A binder at this site on ribosomal protein S17 from Acrasis kona faced two kinds of chemistry side by side: a hydrophobic patch of leucine, isoleucine, valine and phenylalanine, and a polar stretch bearing charges of both signs. The binder was an antibody Fv, numbered here sequentially along each chain. Every verdict on binding came from a predicted assessment of the interface, and the structures too were computed, not measured.

Target sequence: MTNQRTSLIGRTLNILYKNYRGVVEKRRITIMSTFEGKTEYHPTHQQFIKAHYHERNDTRDFAVDDIIQFEFEEE

Starting antibody: VH: EVQLVESGGGLVQPGGSLRLSCAASGFTIIIYAMSWVRQAPGKGLEWVSVIDMDGNTNYADSVKGRFTISRHNSKNTLYLQMNSLRAEDTAVYYCARRYKNALVWGQGTTVTVSS VL: DIVMTQSPSFLSASVGDRVTITCRASQGIDSTLVAWYQQKPGKAPKLLIYAASILHSGVPSRFSGSGSGTEFTLTISSLQPEDFATYYCQQYRSGNIVTFGQGTKLEIK

Here is the predicted structure of the unmutated complex.
Amino acid sequence: MTNQRTSLIGRTLNILYKNYRGVVEKRRITIMSTFEGKTEYHPTHQQFIKAHYHERNDTRDFAVDDIIQFEFEEE
Amino acid sequence: EVQLVESGGGLVQPGGSLRLSCAASGFTIIIYAMSWVRQAPGKGLEWVSVIDMDGNTNYADSVKGRFTISRHNSKNTLYLQMNSLRAEDTAVYYCARRYKNALVWGQGTTVTVSS
Amino acid sequence: DIVMTQSPSFLSASVGDRVTITCRASQGIDSTLVAWYQQKPGKAPKLLIYAASILHSGVPSRFSGSGSGTEFTLTISSLQPEDFATYYCQQYRSGNIVTFGQGTKLEIK
Repeated sequence: MTNQRTSLIGRTLNILYKNYRGVVEKRRITIMSTFEGKTEYHPTHQQFIKAHYHERNDTRDFAVDDIIQFEFEEE
Repeated sequence: EVQLVESGGGLVQPGGSLRLSCAASGFTIIIYAMSWVRQAPGKGLEWVSVIDMDGNTNYADSVKGRFTISRHNSKNTLYLQMNSLRAEDTAVYYCARRYKNALVWGQGTTVTVSS
Repeated sequence: DIVMTQSPSFLSASVGDRVTITCRASQGIDSTLVAWYQQKPGKAPKLLIYAASILHSGVPSRFSGSGSGTEFTLTISSLQPEDFATYYCQQYRSGNIVTFGQGTKLEIK
């Protein structure tokens, strides 16, 4: 029986992400939660992933629309 | 290039079942809100169902208890299981992705529920 | 529930005309959640306007959107032959739920 995973919380992704200045970089994130709203850097209502950002060892909000590509890390 | 390709439509009798598929390419569906939207012949657009990145689902009242949205992440495919089909379920069914608070649409697959 | 009501439901116009289609929400909505689509027979809808007023890439500048609160408009400044189609407004609601207007069919006079 094949059962697909329905939640990303706790998963680690390697994403290709475009920041608010348009700079594209790879980032390693572990998903903590999701929300809709606005942030300091994204004044339009949209979808976000709140995640642990491993390269900086802090928590950040990533706009879903700005994720260009991603891959799961093996668990 | 983002593409959404629906399949699985066909002719089915009232009370029957079908499963629709939507194969996505150019993006990975798991982090996006993915919807089904339908359009009966000569009628307007009707939102049917959504699954979000957390796996939470919502359904239009007209299909609750009969339709189930799901996804298969490794196949990058969205599904709509349709049970207890009725004549009023006859429509073109579109797969769609939330982007910029709008929808990016597939080309649709036709479901006809008729004796 | 937020209901989107379009007016008019049907519009007959000539090439070169300026046309305006109105979408009214039953409650105030954030304009960034509003979109407009064009649909031709046998085709999937195409995005015209998102966030109430921003043109989608490749959409001709004769299309414009405006509005806030409960009233949103789509305007075509000078109607072209390829613009005869059905137009839908749409909003996103919480829970990723989508509500559409009932549509406006724009036909050649």

Each candidate was made from the incumbent, the best design so far, and compared with it. The first, heavy-chain R98V, replaced an arginine that formed a salt bridge with target Glu36 and lay against Gln47. It ranked far lower. No reliable pose emerged, but a short, neutral valine presumably could supply neither the reach nor the charge.

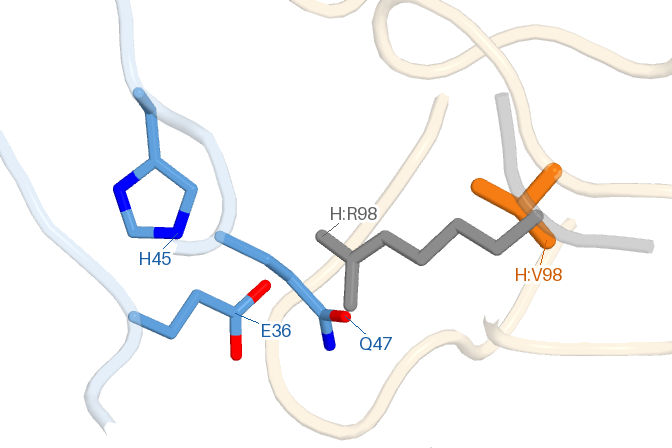
Heavy-chain R98V beside target Glu36 and Gln47, with the old side chain gray, the new one orange and target residues blue. These views use one predicted model apiece and draw its polar contacts as dashes; the description keeps to bonds found in a majority of the models.

Heavy-chain R98N + light-chain L33V changed the same arginine and a leucine resting on target His45. The predicted loss was large, and the antibody could not be placed with confidence. Polarity without charge seemed a poor substitute for arginine, although the leucine mutation may have contributed.

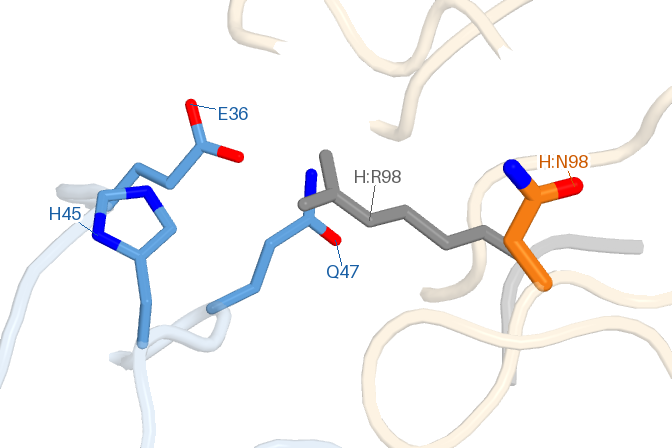
Heavy-chain R98N near target Glu36, His45 and Gln47.

In heavy-chain Y32L + M53F, the tyrosine had touched target Val64 and hydrogen-bonded to the Ile67 backbone, while the methionine had met target Leu8, Thr34 and Ile49. The modelled interface deteriorated. Leucine only grazed target Val64, and phenylalanine traded target Ile49 for Ile9 and Ile31. The rigid ring may have disturbed nearby packing, since heavy-chain Ile31 lost target Leu8.

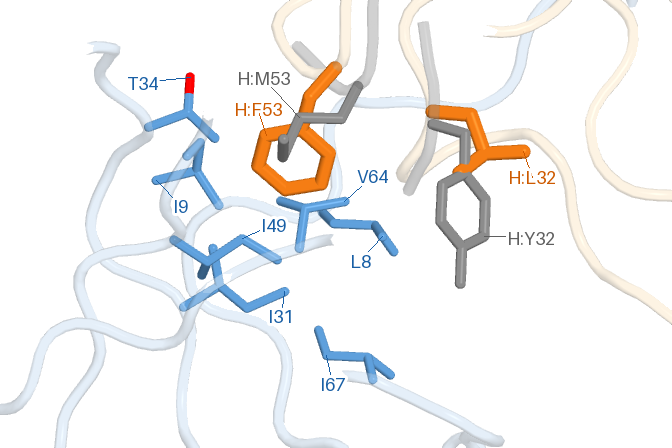
Heavy-chain Y32L + M53F among target Leu8, Thr34, Ile49 and Val64.

Heavy-chain D54T exchanged an aspartate hydrogen-bonded to target Thr34. The ranking hardly moved. Threonine lay against target Ile9 and Thr34, and heavy-chain Met53 gained a backbone hydrogen bond with target Leu8, perhaps offsetting the lost bond. The aspartate stayed.

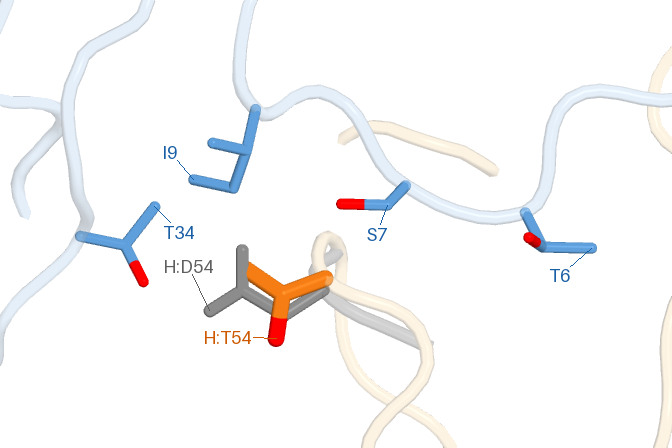
Heavy-chain D54T with target Ile9 and Thr34.

Heavy-chain K100M + light-chain N96L altered a lysine whose backbone bonded to target Asp65 and an asparagine hydrogen-bonded to target Gln47. The modelled interaction got weaker. Methionine preserved the backbone bond, but leucine found no lasting partner, and heavy-chain Tyr99 left target Asp65. Losing either the amide or the positive charge near that acid could have been responsible.

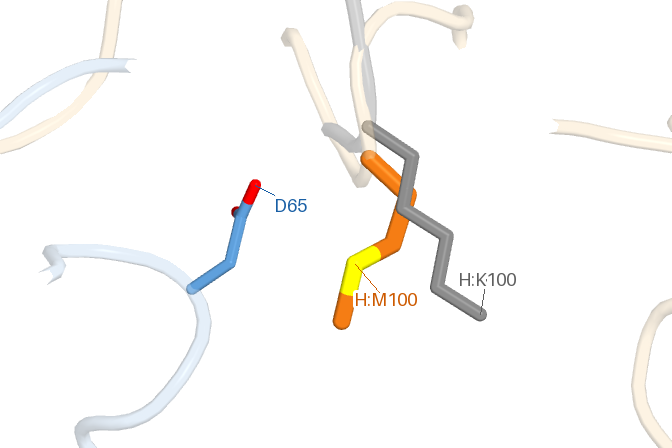
Heavy-chain K100M next to target Asp65.

Light-chain D30T removed the carboxylate paired with target Lys38. This candidate ranked lower. Threonine made no persistent contact, suggesting that the salt bridge had been useful.

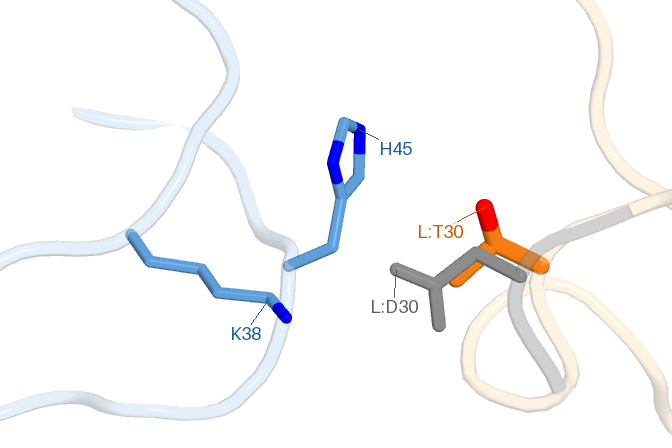
Light-chain D30T near target Lys38 and His45.

Heavy-chain I31S + G55L replaced an isoleucine nestled among target Leu8, Ile67 and Phe70, and a glycine that skimmed target Thr6. A predicted loss followed, with no dependable pose to inspect. Serine plausibly suited the hydrophobic patch poorly, but the two mutations were not separated.

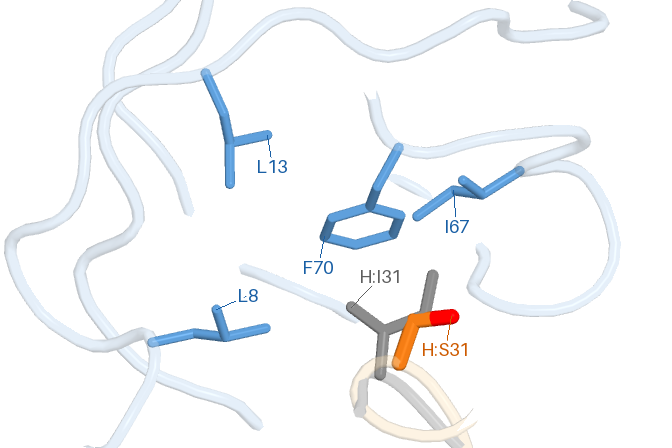
Heavy-chain I31S among target Leu8, Ile67 and Phe70.

With heavy-chain A33N + M53T, the changes fell on an alanine just reaching target Gln47 and the methionine spanning target Leu8, Thr34 and Ile49. The modelled interface deteriorated sharply. The pose was uncertain, so crowding by asparagine and the shorter reach of threonine remained conjectures.

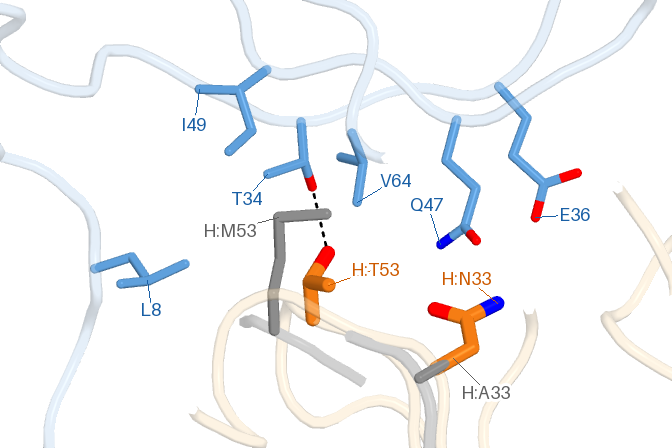
Heavy-chain A33N + M53T with target Leu8, Thr34, Gln47 and Ile49.

Heavy-chain T28R + Y32H changed a threonine lying on target Phe70 and the tyrosine that contacted target Val64 and Ile67. The candidate ranked higher and became the incumbent. Arginine stretched across target Phe70 and Phe72, whereas histidine only brushed target Val64. In the framework, the hydrogen bond to target Thr6 now came from heavy-chain Asn73 instead of Arg71. Arginine's long chain and flat guanidinium suit aromatic surfaces, a possible source of the gain, though neither mutation was tested alone.

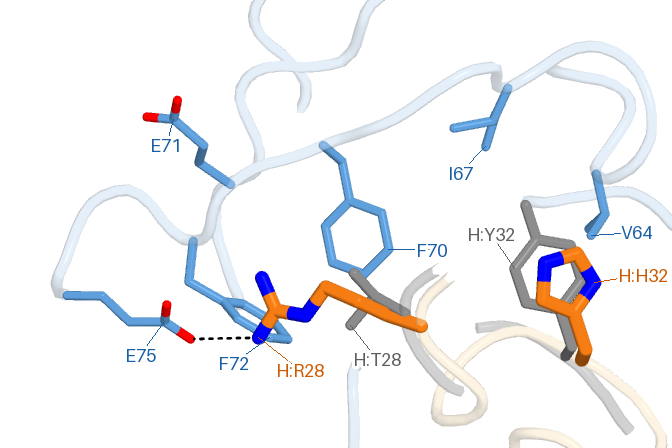
Heavy-chain T28R + Y32H beside target Val64, Ile67, Phe70 and Phe72.

Next, heavy-chain I30T + light-chain L33Y replaced an isoleucine covering target Leu8, Phe70 and Phe72, and the leucine on target His45. The modelled interaction weakened. Tyrosine added a hydrogen bond to target Glu36, but threonine lost target Phe72, and light-chain Asp30 lost its salt bridge. The new bond apparently did not repay those costs.

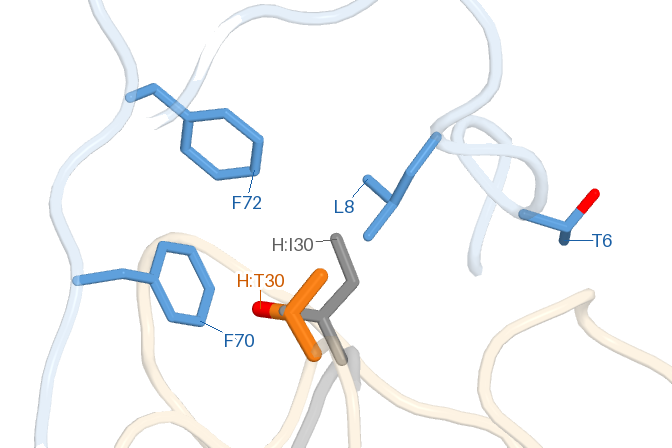
Heavy-chain I30T facing target Leu8, Phe70 and Phe72.

Heavy-chain N101A trimmed a CDR-H3 asparagine that hydrogen-bonded to the backbone of target His45. The modelled interface improved, and the mutation was carried forward. Alanine itself made little contact, but heavy-chain Lys100 now met target Gln46, and light-chain Thr32 and Ala51 met target Lys38 and Thr44, respectively. A smaller residue may have let the neighbouring loops settle closer, outweighing hydrogen bonds lost here and elsewhere.

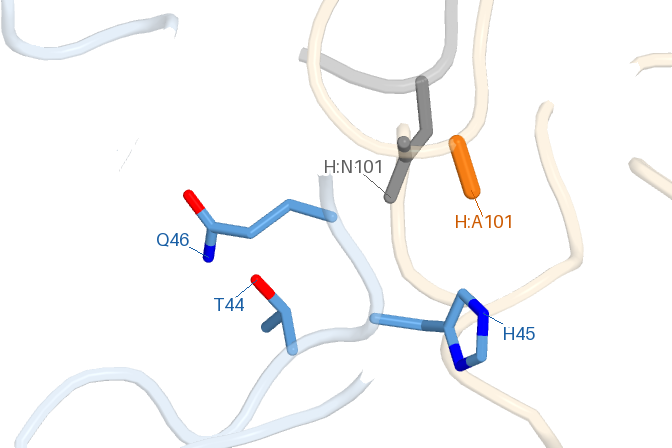
Heavy-chain N101A alongside target Thr44, His45 and Gln46.

Heavy-chain I30S + R98T altered both the isoleucine on the hydrophobic patch and the arginine paired with target Glu36. The result was a large predicted loss. Serine scarcely reached target Leu8 and Phe70, and threonine made no salt bridge. Light-chain Tyr92 picked up hydrogen bonds to target Glu36 and Gln47, seemingly too little compensation.

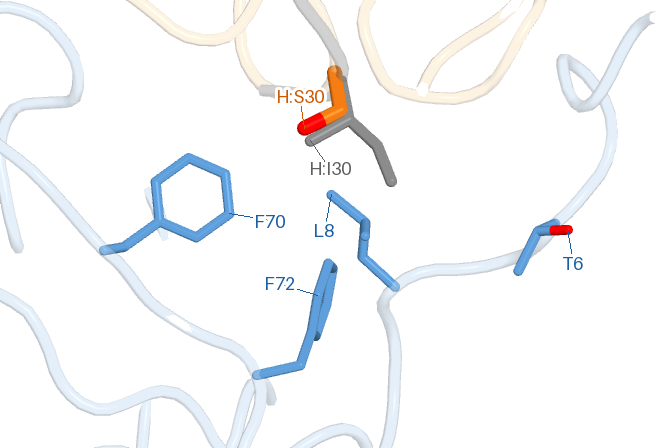
Heavy-chain I30S near target Leu8, Phe70 and Phe72.

Heavy-chain I30S then appeared alone, replacing the isoleucine on target Leu8, Phe70 and Phe72. It ranked lower, though less severely than the pair. Serine again made only glancing contact, which pointed to a need for hydrophobic bulk and implied that R98T had done additional harm.

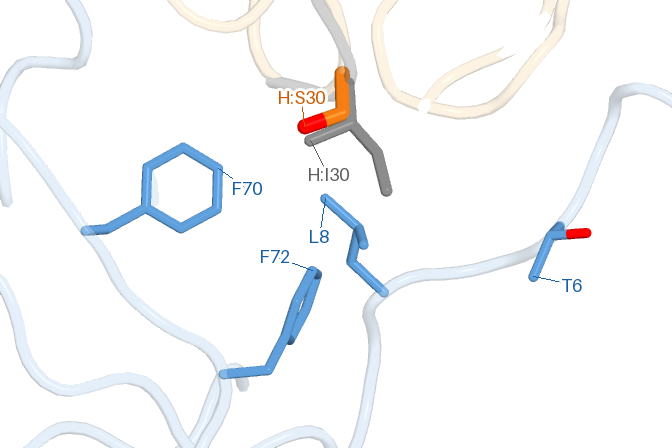
Heavy-chain I30S with target Thr6, Leu8, Phe70 and Phe72.

Heavy-chain D54H + A101S exchanged the aspartate bonded to target Thr34 and the alanine beside target His45. The candidate ranked about level with the incumbent and was not kept. Histidine maintained the hydrogen bond, and serine bonded to the target His45 backbone. Contacts elsewhere came and went, perhaps cancelling out.

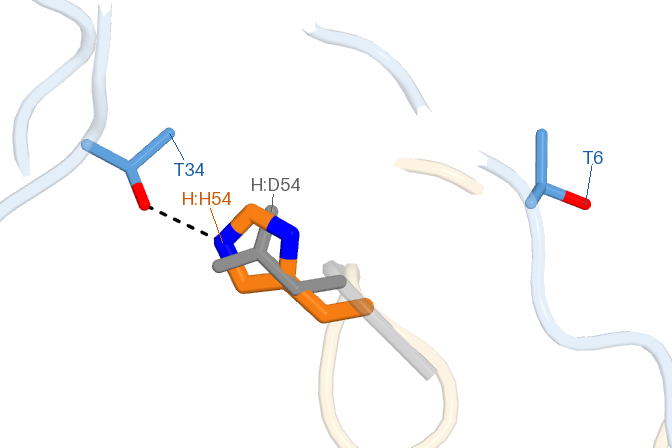
Heavy-chain D54H beside target Thr6 and Thr34.

Heavy-chain I31V shortened a side chain that by then touched target Val64, Ile67 and Phe70. The modelled interaction got weaker. Valine contacted target Leu8 and Phe70 but no longer Val64 or Ile67, so isoleucine's extra carbon probably helped span the patch.

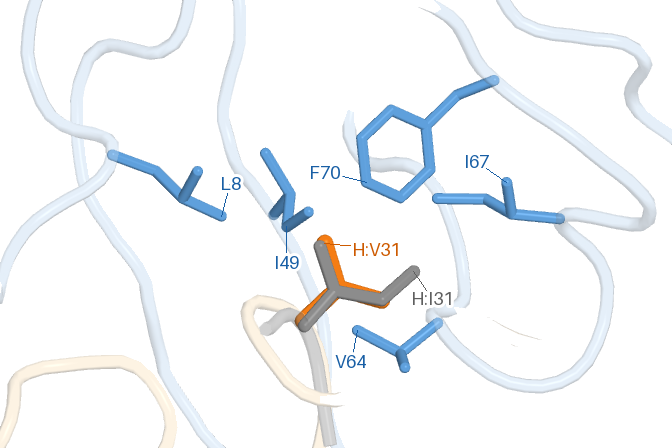
Heavy-chain I31V among target Leu8, Val64, Ile67 and Phe70.

Heavy-chain G55E + light-chain Y92L changed a glycine lightly touching target Gln4 and Arg5, and a tyrosine with no stable target partner. A predicted gain made this the new incumbent. Glutamate only grazed target Thr6, as leucine did target Glu36 and His45. Heavy-chain Ile31 regained target Leu8, and heavy-chain Met53 moved from target Ile49 to Val64. These contacts did not clearly explain the result.

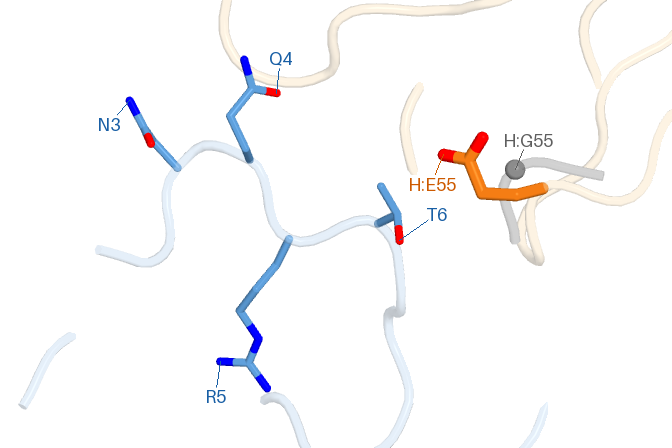
Heavy-chain G55E near target Gln4, Arg5 and Thr6.

Heavy-chain I30P + R97A replaced the isoleucine on target Leu8, Phe70 and Phe72, and an arginine in marginal contact with target Asp65. The modelled interface deteriorated greatly. Proline kept only a faint touch on target Leu8, the new alanine had no regular partner, and heavy-chain Ala101 lost a backbone bond it had acquired with target His45. Lost packing and altered loop shapes were both plausible causes.

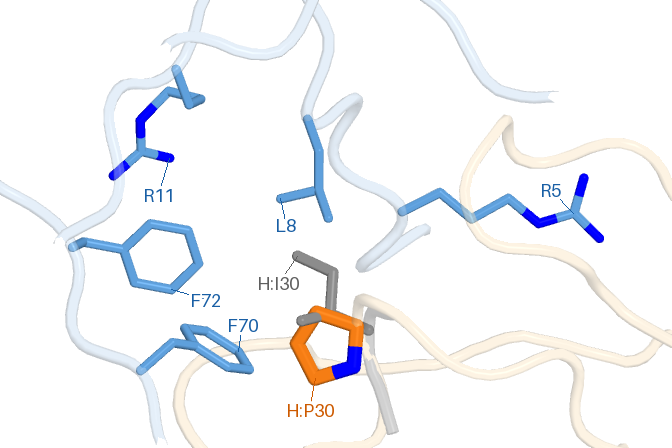
Heavy-chain I30P facing target Leu8, Phe70 and Phe72.

Heavy-chain E55I + A101S altered the glutamate near target Thr6 and the alanine that rested on target His45 and bonded to its backbone. This candidate ranked lower. Isoleucine lay against target Arg5 and Thr6, but serine largely lost target His45, and heavy-chain Ile31 lost target Leu8. Because A101S had been tolerated earlier in another pair, serine could not simply be blamed.

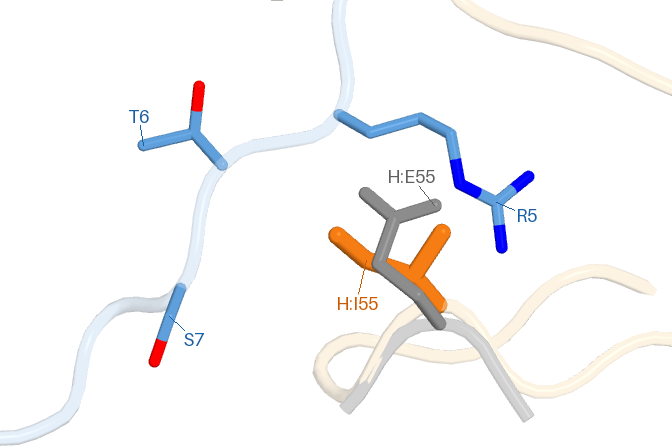
Heavy-chain E55I alongside target Arg5, Thr6 and Ser7.

The best design carried heavy-chain T28R + Y32H + G55E + N101A and light-chain Y92L. It ranked far higher than the start, with a confidently predicted interface.

Final antibody: VH: EVQLVESGGGLVQPGGSLRLSCAASGFRIIIHAMSWVRQAPGKGLEWVSVIDMDENTNYADSVKGRFTISRHNSKNTLYLQMNSLRAEDTAVYYCARRYKAALVWGQGTTVTVSS VL: DIVMTQSPSFLSASVGDRVTITCRASQGIDSTLVAWYQQKPGKAPKLLIYAASILHSGVPSRFSGSGSGTEFTLTISSLQPEDFATYYCQQLRSGNIVTFGQGTKLEIK

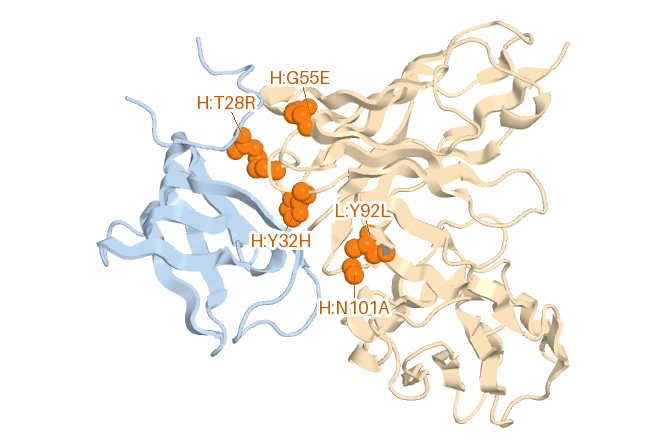
The whole final complex, with the target pale blue, the binder pale orange and side chains that differ from the start as orange spheres.

For the hydrophobic patch, the predictions favored full-sized aliphatic side chains at heavy-chain Ile30 and Ile31, covering target Leu8, Val64, Ile67, Phe70 and Phe72, with the flexible heavy-chain Met53 nearby. On the polar side they favored complementary charges: heavy-chain Arg98 for target Glu36, and light-chain Asp30 for target Lys38. A small residue suited heavy-chain position 101 beside target His45, while heavy-chain position 54 tolerated several polar side chains. Heavy-chain Arg28 with His32, and heavy-chain Glu55 with light-chain Leu92, were supported only as pairs. The predictions argued against shrinking either isoleucine or making it polar, giving up either salt bridge, and assuming that an added hydrogen bond would pay for lost packing.